An antibody Fv against a PLAT domain-containing protein

The starting design is an antibody Fv that sits mainly against the strands of a PLAT domain-containing protein from Bacteroidota. Every structure and outcome described here is computed, and none has been measured.

Target sequence: MKKHFTKLIKSGGRLREFNFRKLASPNDNLFHVDVSDDRGNRIIFKVKKDNGSWKIEETGLPKWVYEVEDSLREAIEE

Starting design: VH: QVQLVQSGAEVKKPGSSVKVSCKASGGIFTEYKIHWVRQAPGQGLEWIGRILPAIDGTNYNQKFKGRATITADKSTSTAYMELSSLRSEDTAVYYCAREPLDDDDDFEYWGQGTLVTVSS VL: QIQLTQSPSSLSASVGDRVTITCSASSSGILRYWYQQKPGKAPKAWIYYIDNLASGVPSRFSGSGSGTDYTLTISSLQPEDFATYYCQQRGGNTGTFGGGTKVEIK

Backbone model:
Amino acid sequence: MKKHFTKLIKSGGRLREFNFRKLASPNDNLFHVDVSDDRGNRIIFKVKKDNGSWKIEETGLPKWVYEVEDSLREAIEE
Amino acid sequence: QVQLVQSGAEVKKPGSSVKVSCKASGGIFTEYKIHWVRQAPGQGLEWIGRILPAIDGTNYNQKFKGRATITADKSTSTAYMELSSLRSEDTAVYYCAREPLDDDDDFEYWGQGTLVTVSS
Amino acid sequence: QIQLTQSPSSLSASVGDRVTITCSASSSGILRYWYQQKPGKAPKAWIYYIDNLASGVPSRFSGSGSGTDYTLTISSLQPEDFATYYCQQRGGNTGTFGGGTKVEIK
């Protein structure tokens, strides 16, 4: 499993840089992910594996982040 | 193989600007990030910022926001770092360095460094 | 902002000594890189992702650590190991360095 990598993912009509960083955790089940919005503000969130599936942990992120949850999971599982 | 070649040394006056270039050869320019790091005489390494040329995506050390501008020209495989409102504390060797996008065992390559001296 | 504190800032040791350099982060993260720098030269990547040696790095070097505390160890110091060593934590869009540790051969 990759520990630190970048994927370009189309999200909200725009190709965006998603940066993945594995966090030290008891079960190796946690990533920090960051992406910039259209104004350059950095959005940082966690993706956690629960019951065999990688899911975004936070609520209240922009809709275009949630729209690519499957792509985030695929990037982690490569 | 992979090589990063930087522009030559510069002597600048306080209040002016400097623009350092970093020409990459070897590999595909849009598959890497380019970082800029500086080192003042006798001091440690200080990260300035970086660019992902594929999307012109930049990020800066907050210390340098408003003064540093990092750009890339994909047609020449060249990254640039411009620092404005120069002060004597900006005297340093400026390095560019390459980061691959994938988590593999390839290591970051560094340019040879560009000495920028800021003095009256 | 993550801050990296290296210790010691400098040391002198004899050929053959075991040398340990530490790097402490202000918050949990994955320490990604160690660099070796000799005077007048650009830094060289030395250890990546905590404990992976760069190509050509002698096996007397090792890295370890977890959470906030990381180490670089030289099991038997050699004359060519005289250099300054930096730790770095790189996030997806950041690149914080420690203050460096200068190793001098006595």

Numbering is sequential along each chain. Binder residues are marked heavy or light, and unmarked residues belong to the target.

Heavy Lys33 and heavy Arg50 form salt bridges with Glu17, and heavy Lys33 also hydrogen-bonds to Thr6 and Asn19. Heavy Leu52 rests against Glu17, and heavy Ile55 against Leu8, Leu15 and Glu17. In CDR-H3, heavy Leu101 pairs backbones with Thr6, heavy Asp102 bridges to Lys2, and heavy Asp103 bonds to the backbone of Lys3 and His4. Light Tyr49 meets His4, and light Asn93 meets Arg42. Each step starts from the best design so far, and only improvements are carried forward.

Step 1 is heavy R50S + heavy D102I + light T94R, and there is reason to expect much weaker binding. The charges that paired with Glu17 and Lys2 are removed, while light Thr94 had no lasting contact. No reliable pose emerges, plausibly for want of those salt bridges.

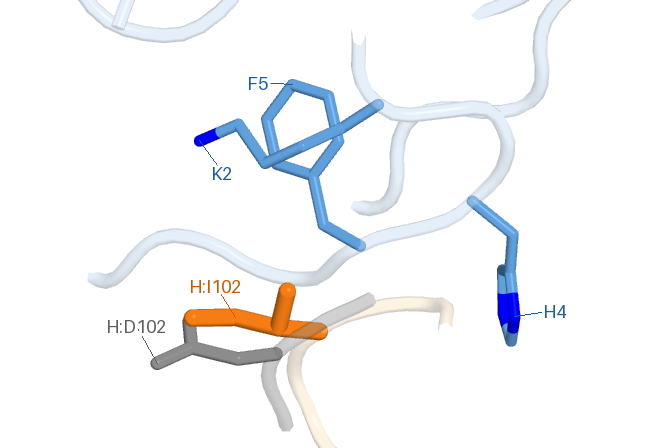
Heavy D102I beside Lys2, His4 and Phe5, with the old side chain gray, the new one orange and target residues blue. Here and below, any dashes link polar atoms that lie close in one sampled model; some don't hold up in repeat predictions, and the text doesn't count them.

In step 2, heavy R50N + heavy D102K + light N93K is predicted to associate far less readily. The complex cannot be placed with confidence. The same acid–base pairings are given up, and the new lysines may be repelled by Lys2 and Arg42.

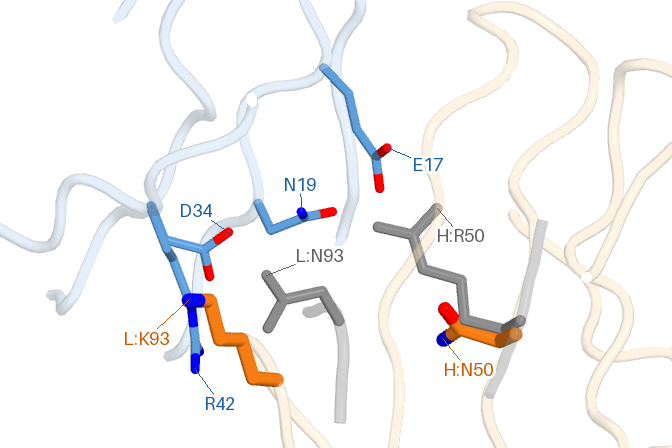
Light N93K and heavy R50N, laid onto the earlier pose, near Glu17, Asn19, Asp34 and Arg42.

With light G92E + light N93D in step 3, predicted engagement remains about steady. Light Glu92 reaches Ile44, but light Asp93 gives up Arg42 and lies near Glu17, while heavy Arg50 approaches Arg42. These like-charge encounters may offset the added packing.

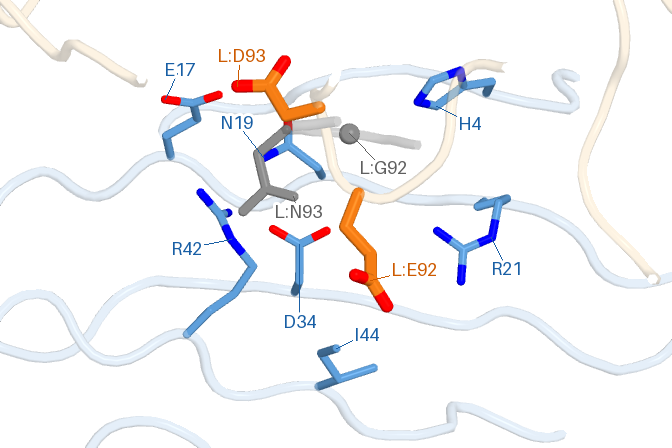
Light G92E and light N93D near Glu17, Arg42 and Ile44.

Step 4, heavy K33R + heavy R50N + light T94D, is expected to weaken binding greatly. It alters both cationic partners of Glu17 and yields no dependable pose. Losing the charge of heavy Arg50 is a possible cause, though it is not isolated.

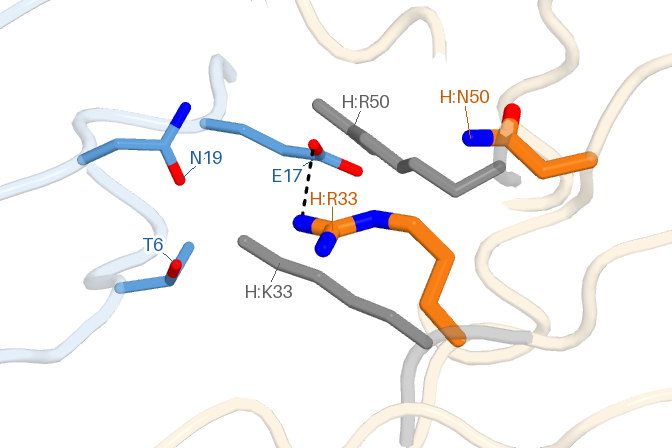
Heavy K33R and heavy R50N beside Thr6, Glu17 and Asn19.

In step 5, heavy K33R + light G91D is predicted to associate more readily. Heavy Arg33 keeps the bonds to Thr6, Glu17 and Asn19, and light Asp91 forms a salt bridge with Arg42, where glycine only grazed the target. The pose shifts, pairing the backbones of heavy Asp103 and His4 and bringing light Ile30 against Arg21. The new charge pair is an attractive explanation, but the replacements cannot be separated. Both are carried forward.

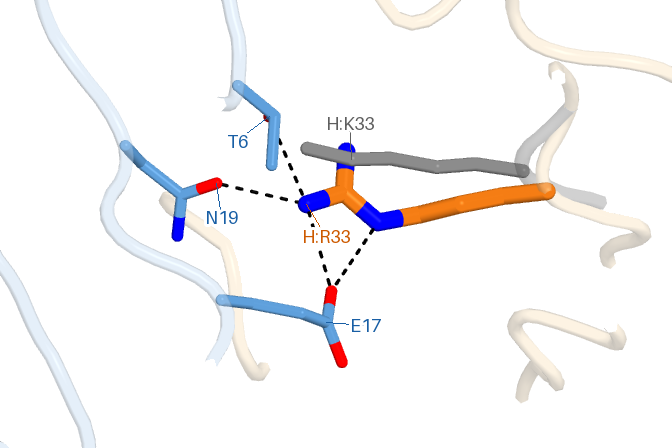
Heavy K33R beside Thr6, Glu17 and Asn19.

With heavy L101Y + light D91I in step 6, predicted engagement fades sharply. No trustworthy pose is found. Isoleucine cannot keep the salt bridge to Arg42, and tyrosine may be too bulky where leucine lay against Thr6.

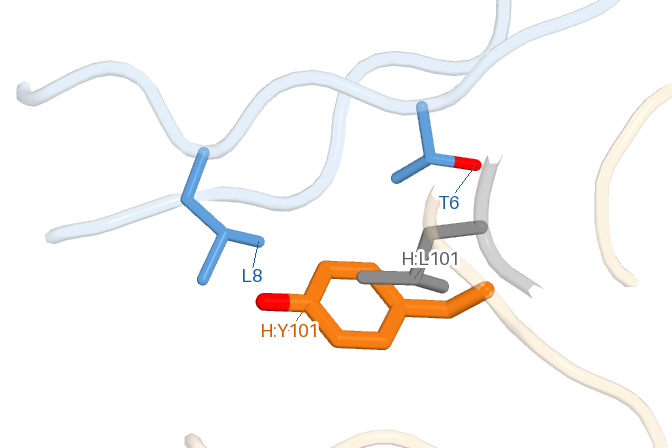
Heavy L101Y beside Thr6 and Leu8.

Step 7, heavy L101F + heavy D102K + light G92L, gives reason to expect weaker binding. Heavy Phe101 contacts Thr6 and Leu8, and light Leu92 contacts Asn19, Asp34 and Ile44. The binder moves, however, losing its backbone pairing with Thr6 and His4 and its salt bridges to Lys2 and Arg42. Extra packing apparently does not repay these polar losses.

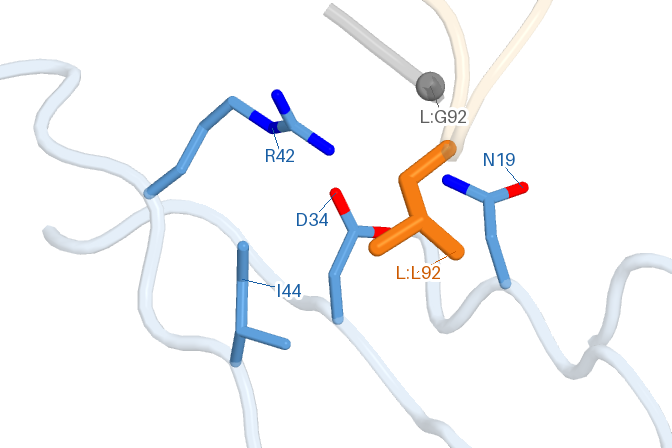
Light G92L among Asn19, Asp34, Arg42 and Ile44.

In step 8, heavy I28T + heavy D102S + heavy D103E is predicted to associate about as readily as the best design so far. Heavy position 28 makes no lasting contact either way. Heavy Ser102 loses the Lys2 salt bridge, and heavy Glu103 trades backbone pairing with His4 for packing against Lys2. That salt bridge thus appears dispensable here.

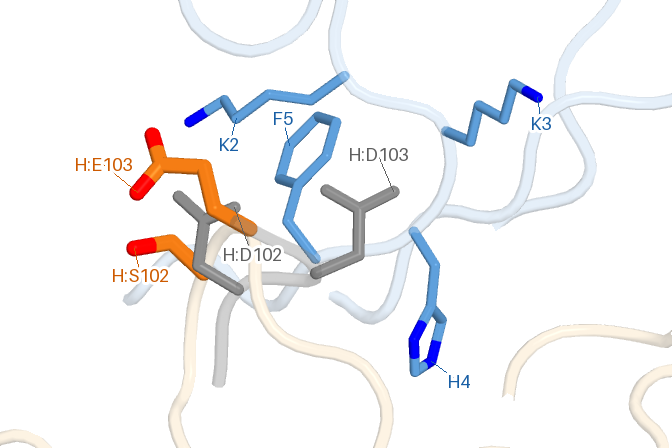
Heavy D103E and heavy D102S along Lys2, Lys3, His4 and Phe5.

With heavy D102S + heavy D103H + light G29D in step 9, predicted engagement intensifies. The Lys2 salt bridge goes again, but heavy His103 retains the backbone pairing with His4, and heavy Asp104 gains packing against Lys3 and a bond to the His4 backbone. Light Asp29 only brushes His32, Arg42 and Ile44, although its charge may suit this basic neighborhood. No single replacement can be credited, and all three are carried forward.

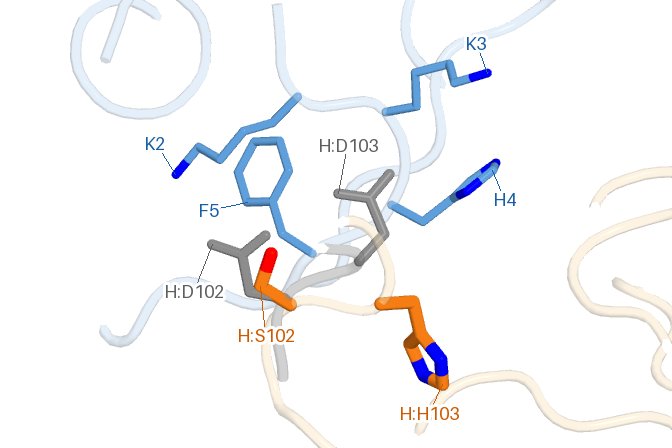
Heavy D102S and heavy D103H along Lys2, Lys3, His4 and Phe5.

Step 10, heavy R50A + light L31W, is expected to make binding much weaker. Alanine abandons Glu17, while tryptophan extends beyond Arg21 to Lys3 and Lys22. In the shifted pose light Asn93 bonds to Glu17, but heavy His103 loses its His4 pairing, and light Tyr49 and light Asp91 lose packing against Arg21 and Arg42, respectively. The new contacts seem a poor exchange.

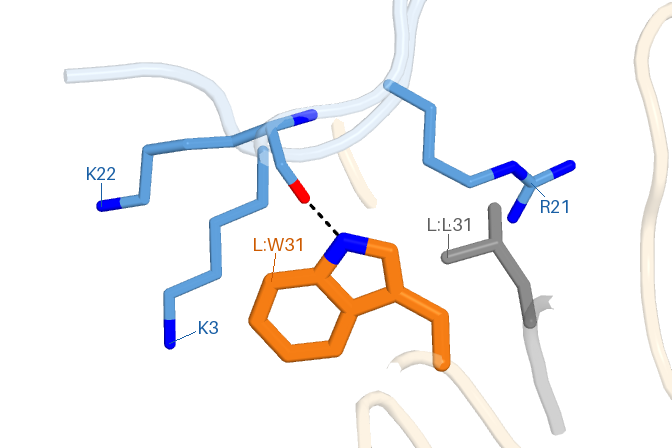
Light L31W near Lys3, Arg21 and Lys22, with the old binder laid onto the new pose.

In step 11, heavy R50Y + light D29Q is predicted to associate far less readily. Tyrosine offers Glu17 a hydrogen bond in place of a salt bridge, and the backbone of light Gln29 bonds to Arg21. The binder again shifts and loses its backbone pairing with His4. A neutral donor may be an inadequate substitute for heavy Arg50.

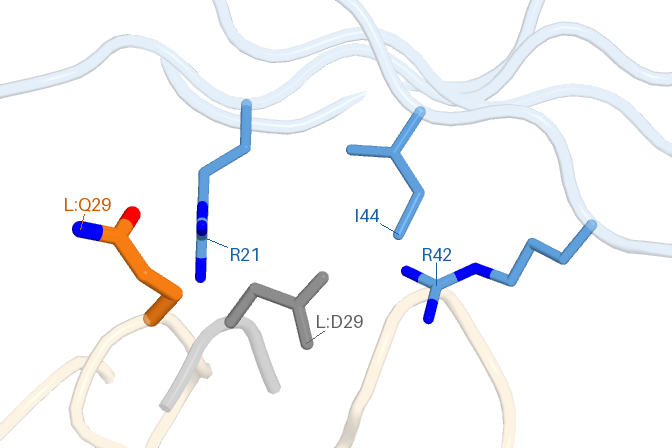
Light D29Q near Arg21, Arg42 and Ile44.

With heavy H103S + light D29M in step 12, modelled engagement fades. Heavy Ser103 still pairs with His4 and even adds contact there, while light Met29 finds no stable partner. The pose changes and heavy Asp104 releases Lys3 and His4, so the cost may fall on an unchanged neighbor.

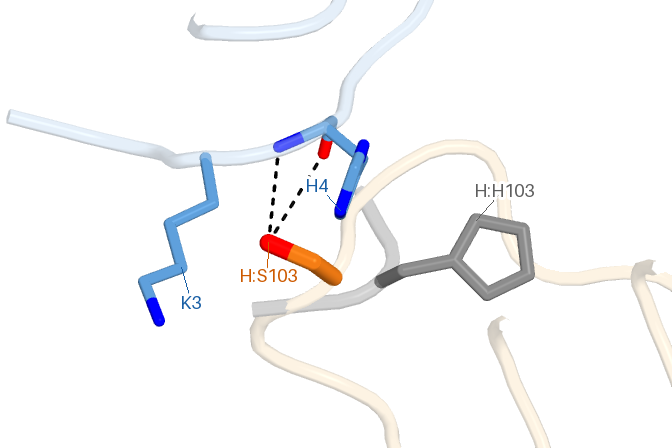
Heavy H103S beside Lys3 and His4.

Step 13, heavy R33K + light D29G + light D91S, gives reason to expect weaker binding. Lysine reproduces the arginine's contacts, and light Gly29 only skims Arg21. Light Ser91 loses the Arg42 salt bridge, the most evident cost. Elsewhere, heavy Ile55 leaves Glu17 and light Asn93 gains a bond to Asn19.

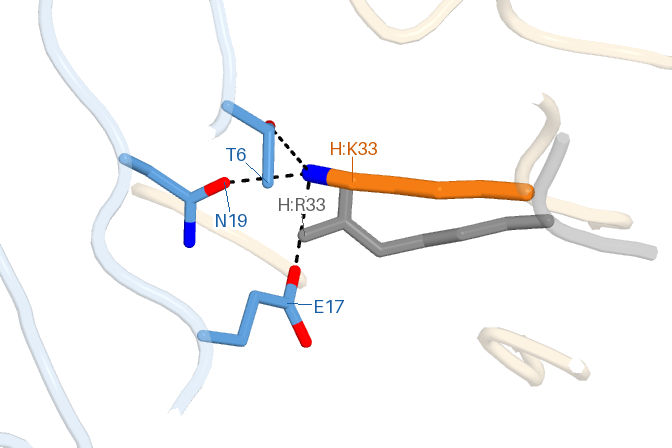
Heavy R33K beside Thr6, Glu17 and Asn19.

In step 14, heavy G57P + light L31F + light G92L is predicted to associate less readily. Heavy Pro57, like glycine, hardly reaches Glu17. Light Phe31 adds His32 to its Arg21 contact, light Leu92 meets Glu17, Asn19 and Val35, and light Tyr49 loses His4. With packing mostly gained, the contacts do not readily explain the decline.

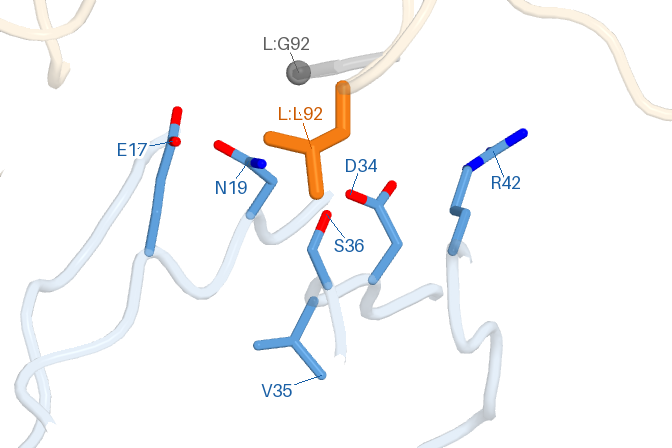
Light G92L near Glu17, Asn19 and Val35.

With heavy R33K + light D29V in step 15, predicted engagement fades steeply. Lysine again keeps the same partners, and light Val29 makes no lasting contact, yet the unchanged light Asp91 loses its hold on Arg42. One or both replaced residues may therefore support that salt bridge indirectly.

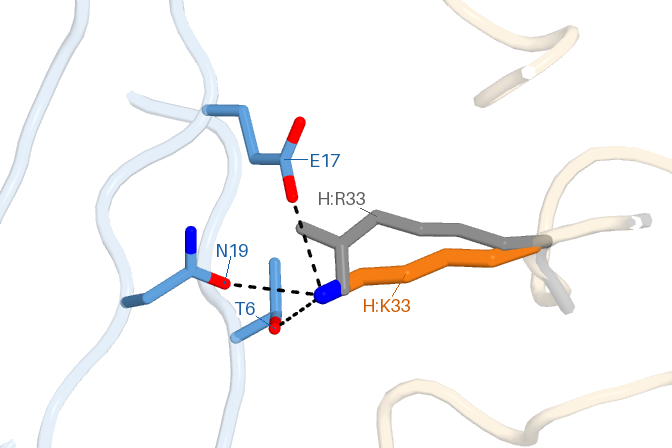
Heavy R33K with Thr6, Glu17 and Asn19.

Step 16, heavy I55V + heavy L101H + heavy D104E, is expected to weaken binding greatly. The smaller heavy Val55 keeps only Leu15, heavy His101 retains backbone pairing with Thr6 but not packing, and heavy Glu104 keeps only Lys2. Heavy His103 also loses its His4 pairing. A new salt bridge from heavy Asp105 to Lys2 apparently cannot compensate for the looser fit.

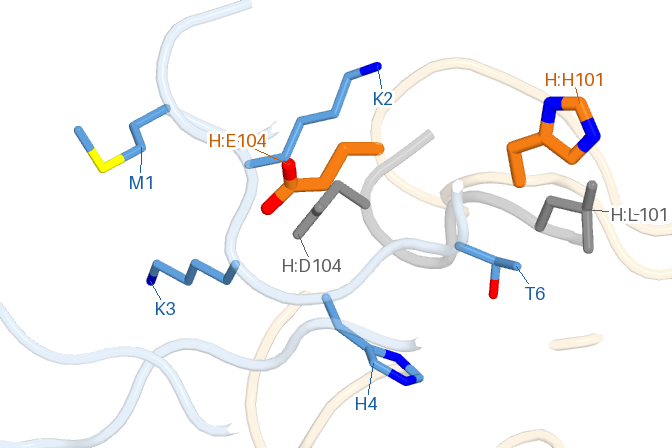
Heavy D104E and heavy L101H near Lys2, Lys3, His4 and Thr6.

In step 17, light L31W + light Y49F is predicted to associate less readily. Tryptophan adds His32 and Arg42 to its Arg21 contact, while phenylalanine keeps Arg21 but loses His4. Either the missing hydroxyl or the added bulk could be responsible.

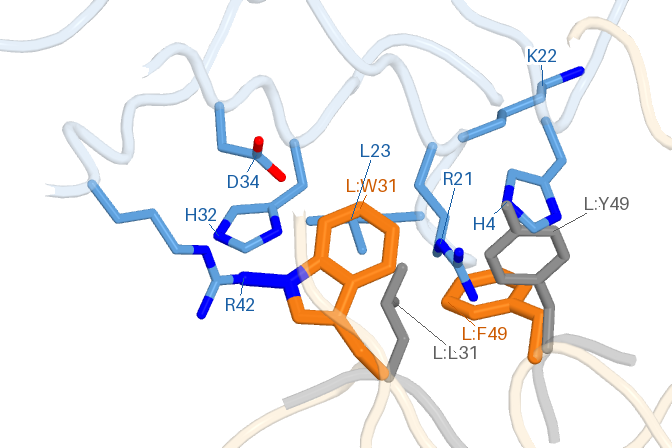
Light L31W and light Y49F near His4, Arg21, His32 and Arg42.

With heavy L101D + light D29E in step 18, predicted engagement falls away sharply. No credible pose remains. A charge in place of the leucine that lay against Thr6 seems the likelier cause, although the longer acid at light position 29 may contribute.

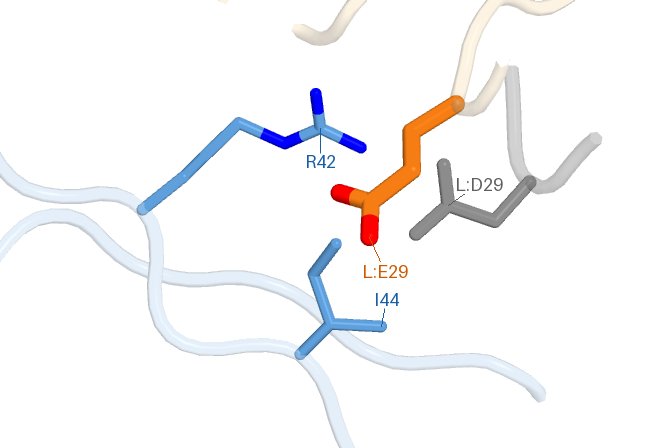
Light D29E near Arg42 and Ile44.

The best design overall comes from step 9 and carries heavy K33R + heavy D102S + heavy D103H + light G29D + light G91D. It is predicted to bind far better than the starting design, with moderate confidence in the modelled interface.

Final design: VH: QVQLVQSGAEVKKPGSSVKVSCKASGGIFTEYRIHWVRQAPGQGLEWIGRILPAIDGTNYNQKFKGRATITADKSTSTAYMELSSLRSEDTAVYYCAREPLSHDDDFEYWGQGTLVTVSS VL: QIQLTQSPSSLSASVGDRVTITCSASSSDILRYWYQQKPGKAPKAWIYYIDNLASGVPSRFSGSGSGTDYTLTISSLQPEDFATYYCQQRDGNTGTFGGGTKVEIK

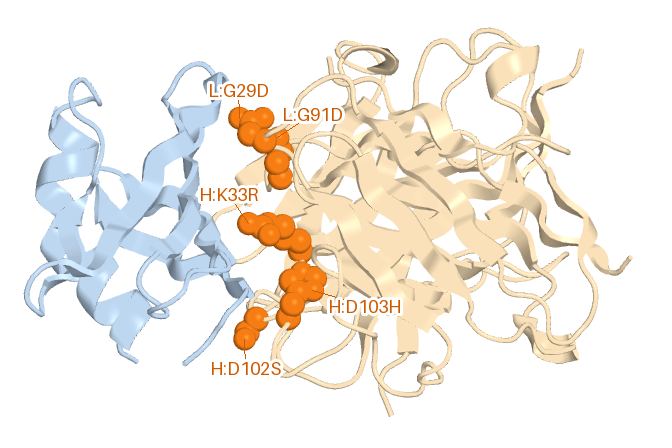
The whole final complex, with the target pale blue, the binder pale orange and side chains that differ from the start as orange spheres.

The predictions favor a binder that meets Glu17 with arginines at heavy positions 33 and 50, and Arg42 with aspartate at light position 91. They favor aliphatic packing from heavy Leu52 and heavy Ile55 around Leu8, Leu15 and Glu17, and a CDR-H3 that holds the target's backbone from Lys3 to Thr6 through heavy Leu101, heavy His103 and heavy Asp104. Serine suffices at heavy position 102. Light Leu31 and light Tyr49 suit Arg21, with the tyrosine also reaching His4, and light Asp29 appears worth keeping despite its slight contact.

Although the replacements always come in combination, the predictions consistently disfavor variants that replace heavy Arg50 or heavy Leu101, remove the acid at light position 91, or put an aromatic residue at light position 31 or leucine at light position 92. Preserving the charge pairs with Glu17 and Arg42 and the backbone hydrogen bonds appears to matter more than adding bulk.